Mutations in a minibinder against a cytoplasmic protein

The starting design is a helical minibinder of 82 residues that lays its first helix between a helix and a strand of the target, a cytoplasmic protein. All structures and binding outcomes here come from computation, and none has been measured.

Target sequence: MKEQFTTTVKVSGKDDSKAKAFAAALSQVQNTVLKSSQNVLLRIEPVEVRVLSAWQRVSKEKFFFFFLAREKRIYGVELEIVVNVVAIAADRVEFSTVK

Starting design: SEELLLIALYPFLLFVFKQAARDLRERAPDASDEEILREAKEIARAAAERFRKRNGISPEKVEKVFEEALAEFLRELKEESQ

Folding the sequences together gives this model.
Amino acid sequence: MKEQFTTTVKVSGKDDSKAKAFAAALSQVQNTVLKSSQNVLLRIEPVEVRVLSAWQRVSKEKFFFFFLAREKRIYGVELEIVVNVVAIAADRVEFSTVK
Amino acid sequence: SEELLLIALYPFLLFVFKQAARDLRERAPDASDEEILREAKEIARAAAERFRKRNGISPEKVEKVFEEALAEFLRELKEESQ
Repeated sequence: MKEQFTTTVKVSGKDDSKAKAFAAALSQVQNTVLKSSQNVLLRIEPVEVRVLSAWQRVSKEKFFFFFLAREKRIYGVELEIVVNVVAIAADRVEFSTVK
Repeated sequence: SEELLLIALYPFLLFVFKQAARDLRERAPDASDEEILREAKEIARAAAERFRKRNGISPEKVEKVFEEALAEFLRELKEESQ
């Protein structure tokens, strides 16, 4: 039996560019939905994104020489993603016993 | 800020495109690339419109980001068919 519902998940990501930080967060959506479900997932349709926070961390990296220092920037985001989910309720599927 | 929102919109729309394509292939393995593209564009267009209305962003700016995400999706789709 198919079930359809809408849910909201919170995901986060970090990377050395803004776009990659968003992509990292978005890559977590499917697994986050799976953790919250006892069902077999057939489809996840993302419908909305909200940015809960966006931050950066700036640090200086020192390499071999005292005059060689670089800024290192790490970007992080926390998102809420609204998804439409289609799933099968696995507890309603009857399994045949075999020898 | 509007700039942050547009920076977020691009990867989100690309994610929508990819997820729509994956979902269609699972439920319709025989679907052609043309059918996948058509459905993915419809879903992504709806998502872009919801984002535009919610955030009050000009349609021109949202359309630019949509076309950029679409272009990248098409590039990736073409690579997968090889």

On the binder's first helix, L4, I7, A8 and P11 gather around target F22. Binder F12 lies against target P46, E48 and V49, while binder F15 reaches target L26, V29 and P46. Binder V16 and Q19 also touch that proline, and binder D23 meets target R43. From the second helix, binder I43, R50, F51 and R54 follow the target strand from E45 to R50. Each variant is made from the best design so far and compared with it.

Under A8Y, the predicted affinity falls sharply. The binder's alanine rests against target F22, and with tyrosine there the complex has no reliable modelled arrangement. A large, rigid ring with a polar tip may be hard to accommodate in this nonpolar spot.

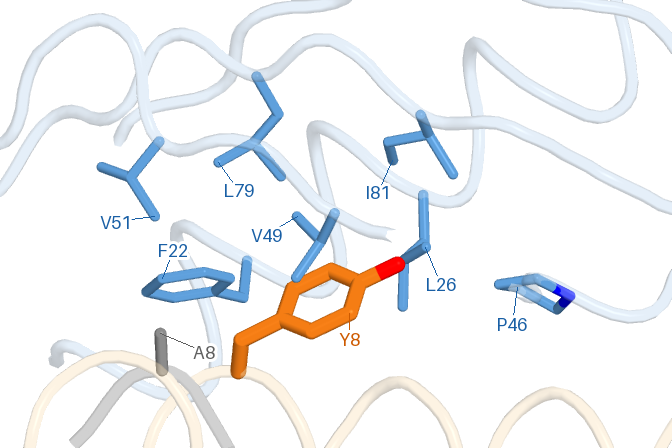
A8Y among target F22, L26, V49 and V51, with the old side chain in gray, the new one in orange and target residues in blue. Each close-up shows one of several predicted models, with close polar atoms joined by dashes; the text goes by what most predictions agree on, which may be fewer bonds.

For A8K, the computed call is much weaker binding. The binder again cannot be placed with confidence. Lysine is flexible, so the likely cost is bringing a charge against the ring of target F22, where it would lose contact with water.

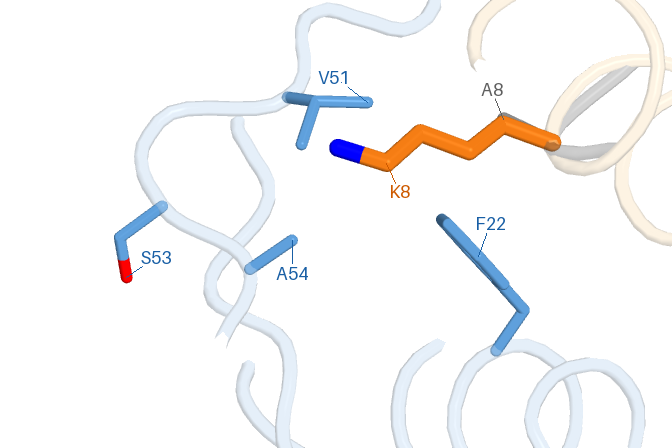
A8K, laid onto the earlier design's pose, near target F22, V51 and A54.

The predicted effect of L4Y is unfavorable. Near the start of the binder's first helix, leucine touches both target F22 and A54, whereas tyrosine keeps only A54. The flat ring seems less able to follow this surface than the branched chain.

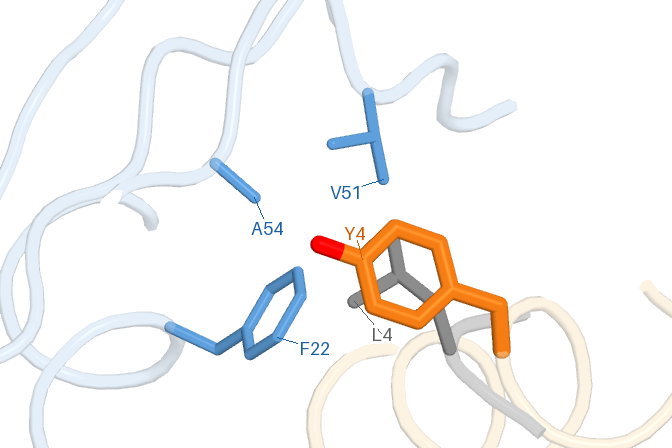
L4Y beside target F22, V51 and A54.

With F12M in place, the target is predicted to be engaged far less well. The binder's phenylalanine spans target P46, E48 and V49, and the methionine variant has no dependable binding position. Both side chains are hydrophobic, which suggests that the breadth and stiffness of the ring matter.

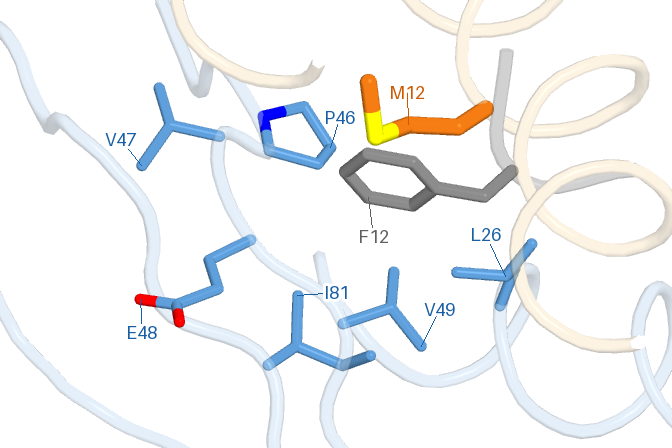
F12M with target L26, P46, E48 and V49.

In the computational screen, A8R weakens binding greatly. Replacing the alanine next to target F22 once more leaves the docking uncertain. As with lysine, a long, positively charged side chain appears to suit this hydrophobic patch poorly.

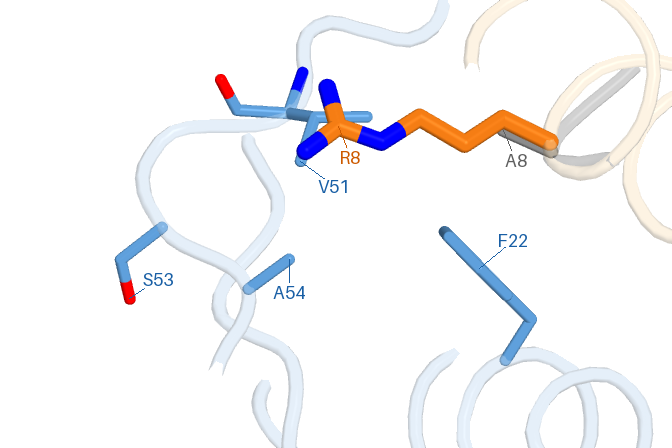
A8R, superposed on the earlier design's pose, near target F22, V51 and A54.

The variant combining A8Y and A47E is expected to bind much worse. Binder A47, on the second helix, only grazes target V47, and the variant gives no trustworthy complex in which to read new contacts. A8Y alone already does this, so little can be learned about the glutamate.

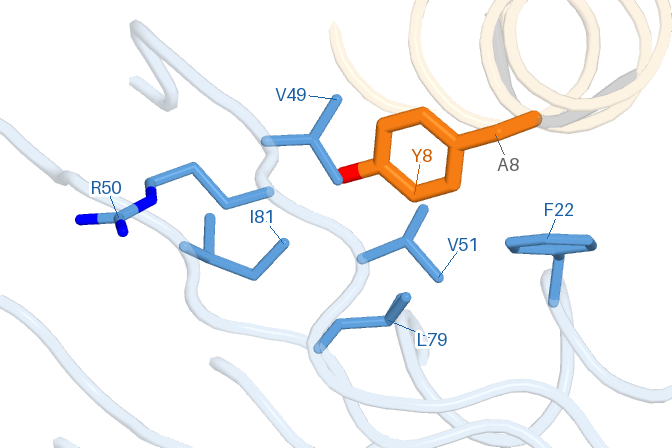
A8Y in the double variant, laid onto the earlier design's pose, near target F22, V49 and V51.

Under F12L, the modelled affinity drops steeply. Like methionine, leucine leaves the binder without a well-defined position on the target. It probably cannot cover the stretch from target P46 to V49 as the aromatic ring does.

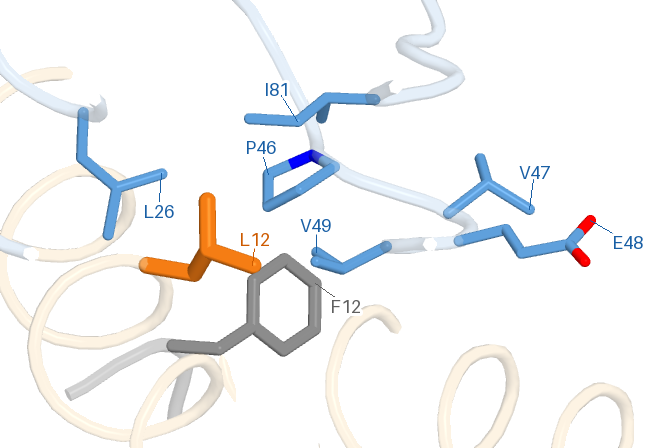
F12L with target L26, P46, V49 and I81.

For I43M, the prediction is improved binding, and this variant becomes the best design so far. The position lies on the binder's second helix and touches target E45 both before and after, so the contacts do not explain the gain. Methionine may settle more easily along the glutamate's carbon chain, and it generally favors a helix more than isoleucine does.

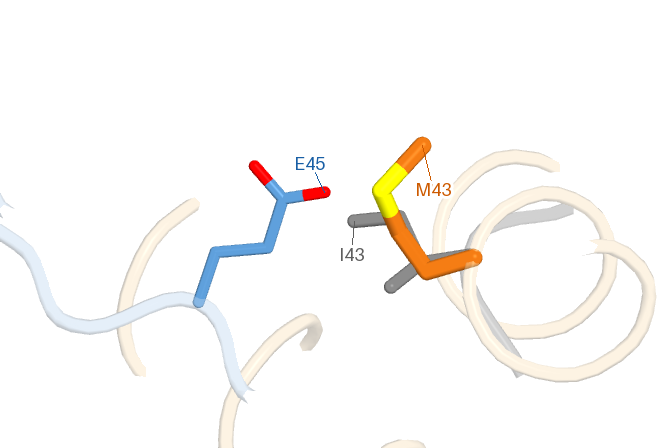
I43M next to target E45.

The computed effect of E76Q is essentially nil. Neither glutamate nor glutamine at this site on the binder's third helix makes a lasting contact with the target, which fits the indifference to its charge. The design keeps E76 along with M43.

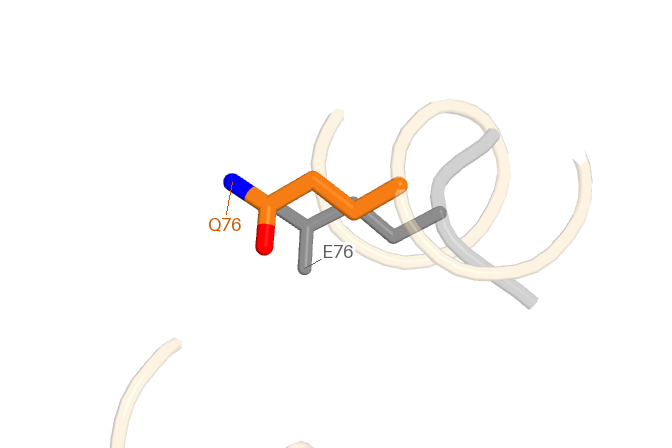
E76Q, with no target residue close enough to be drawn.

With D23N in place, the model has the binder engaging the target better, and N23 joins M43 in the best design so far. Both aspartate and asparagine lie against target R43 and hydrogen-bond to the backbone of target I44. Farther along the helix, binder L4 gains contact with target V51. The unchanged local partners leave the cause open, but an amide can donate as well as accept hydrogen bonds, and a neutral group may be easier to bury against a strand.

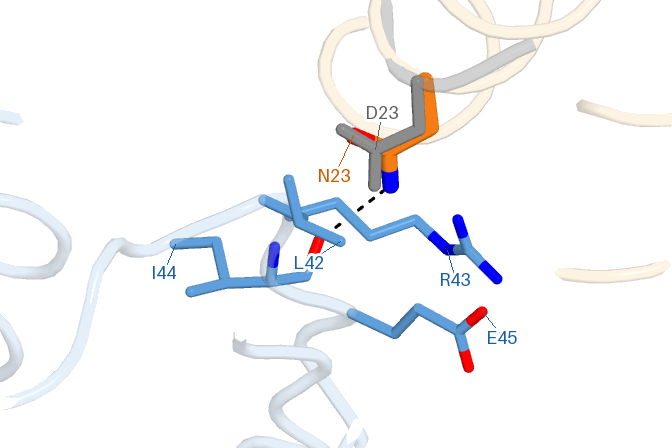
D23N beside target L42, R43, I44 and E45.

The screen predicts that L4F together with F12I weakens binding severely. In the best design so far, binder L4 touches target V51 and A54, and binder F12 covers target P46 through V49 and reaches I81. The double variant has no convincing docked structure. Earlier replacements of F12 make the isoleucine a suspect, but the two mutations are not separated.

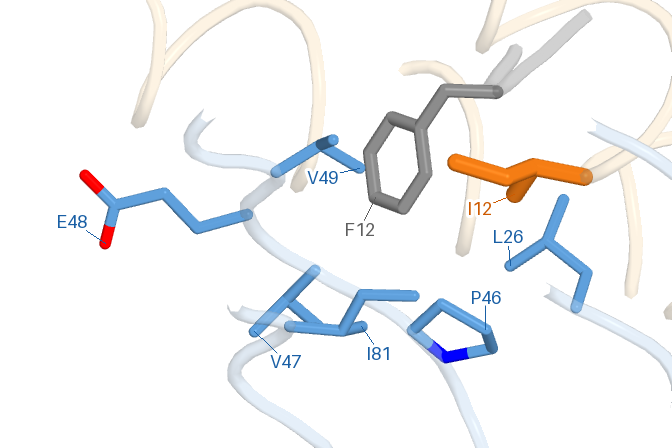
F12I in the double variant, with target L26, P46, V49 and I81.

The V16A variant is predicted to bind far worse. Alanine still touches target P46, as the binder's valine does, but nearby binder F12 loses its contact with target I81. The valine's extra bulk may both enclose the proline and help seat the aromatic ring one turn away.

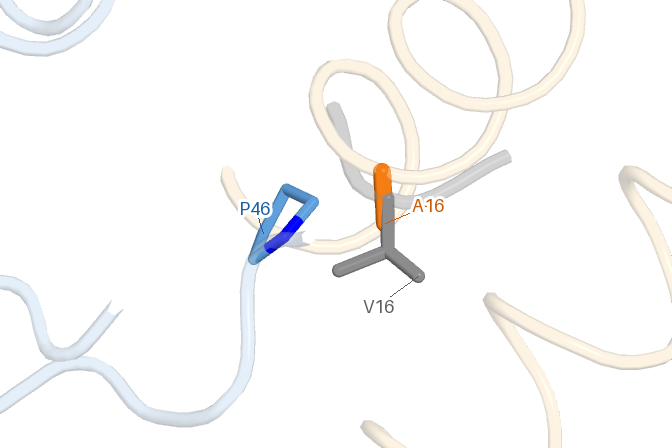
V16A against target P46.

Under L4E, the computed affinity declines greatly. The binder's leucine lies on target V51 and A54, while glutamate holds no steady contact at all. A carboxylate has little to gain from these nonpolar residues and probably stays in water.

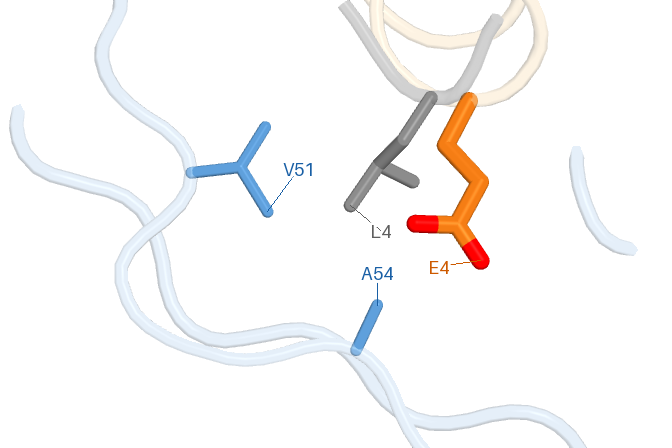
L4E near target V51 and A54.

For F15H, the modelled call is weaker binding. Histidine keeps the binder phenylalanine's contacts with target L26 and P46 but gives up V29, and binder Q19 no longer rests on target I44. A smaller, more polar ring is plausibly a poorer filler for this hydrophobic stretch.

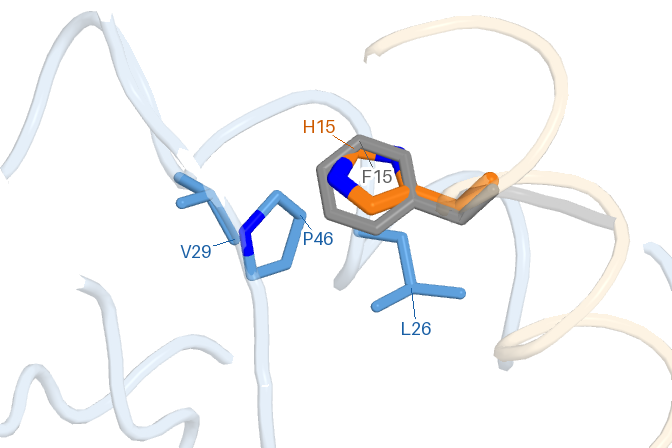
F15H among target L26, V29 and P46.

The predicted effect of P11I with N23E is strongly unfavorable. Binder I11 adds target A19 to the proline's contact with F22, and binder E23 retains target R43 and the hydrogen bond to the I44 backbone. Binder L4 shifts from target V51 to F22, binder Q19 trades packing on target I44 for a backbone hydrogen bond, and binder R27 settles against the like-charged target R43. Removing the proline may reshape the helix, and glutamate restores the charge that D23N removed, but neither mutation can be singled out.

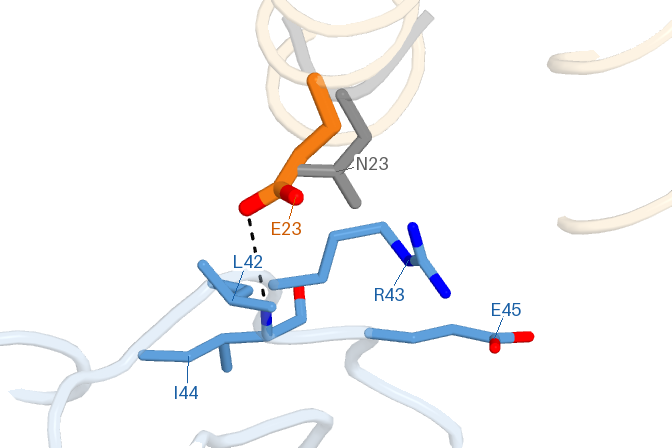
N23E in the double variant, beside target R43, I44 and E45.

With F15Y in place, the target is expected to be engaged about as well as before, and the binder keeps F15. Tyrosine holds target L26 and P46 but loses V29, while binder Q19 switches from packing on target I44 to bonding with its backbone. Histidine loses V29 too, so that contact alone is unlikely to account for the F15H result. A full-sized benzene ring seems to matter more.

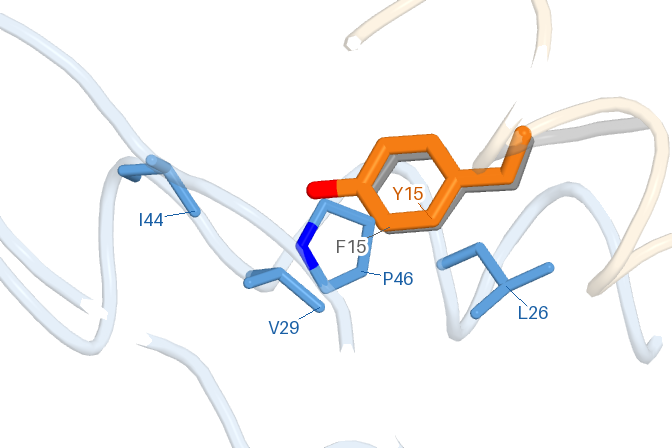
F15Y with target L26, V29, I44 and P46.

In the screen, R27W combined with A47K is predicted to weaken binding. Tryptophan removes the binder's positive charge near target R43 but only brushes R43 and K2. Binder K47 lies against target V47 and forms a salt bridge with target E45. Binder R50 gains a salt bridge with target E48 but loses its hydrogen bond to the target V47 backbone. Binder F12 also loses target I81, and binder Q19 again swaps packing on target I44 for a backbone bond. The new charge pairs may not repay the lost contacts, though each mutation's share is unknown.

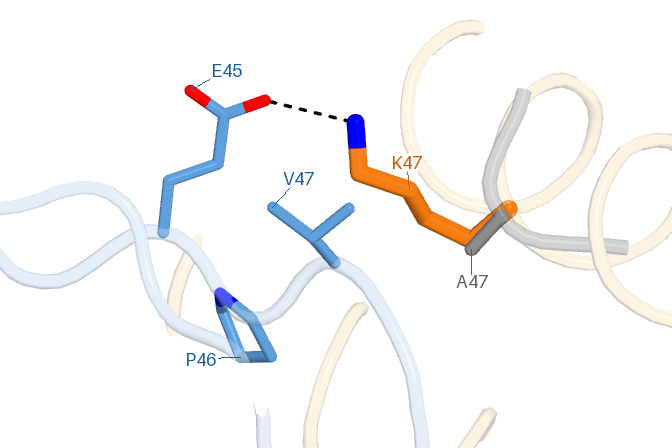
A47K in the double variant, next to target E45, P46 and V47.

The variant with A8L and Q19M is predicted to bind better, and both mutations are kept. Binder L8 retains the alanine's contact with target F22 and extends to V49, while binder M19 covers target I44 and P46 as the glutamine did, with a less polar side chain. Binder I7 gains target K18 and A19, binder L4 moves from target V51 and A54 to F22, and binder F12 lets go of target V47. Either mutation or both could supply the gain. Position 8 evidently has room for more than alanine, so the trouble with tyrosine, lysine and arginine probably involves polarity or shape.

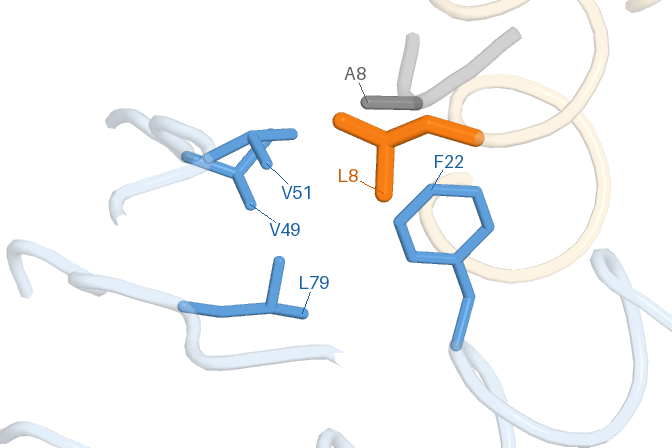
A8L in the double variant, among target F22, V49, V51 and L79.

This variant is the best design overall. It carries A8L, Q19M, D23N and I43M, has a confidently modelled interface, and is predicted to bind far better than the starting design.

Final design: SEELLLILLYPFLLFVFKMAARNLRERAPDASDEEILREAKEMARAAAERFRKRNGISPEKVEKVFEEALAEFLRELKEESQ

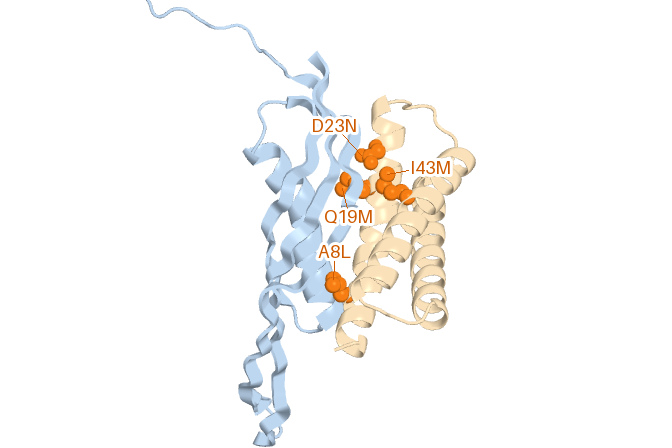
The final complex, with the target in pale blue, the binder in pale orange and the side chains that differ from the start as orange spheres.

For this target, the predictions favor a continuous hydrophobic helix face over target F22, L26, V29, P46 and V49. On the binder, that means leucine at position 4, alanine or leucine at 8, phenylalanine at 12, phenylalanine or tyrosine at 15, and valine at 16. Leucine at 8 and methionine at 19 are supported as a pair. Toward the edge, the predictions prefer neutral asparagine at binder position 23, against the backbone of target I44, and methionine at 43, against target E45. Binder R50 and R54 form salt bridges with target E45 and E48 in the final model, and binder I7 and F51 add hydrophobic contacts, but none of these is tested by mutation.

The predictions argue against charge or tyrosine at binder positions 4 and 8, a nonaromatic residue at 12, histidine at 15 and alanine at 16. The pairs P11I with N23E and R27W with A47K also fare poorly in the model despite making new contacts, so an added contact or salt bridge is not enough reason to keep a mutation.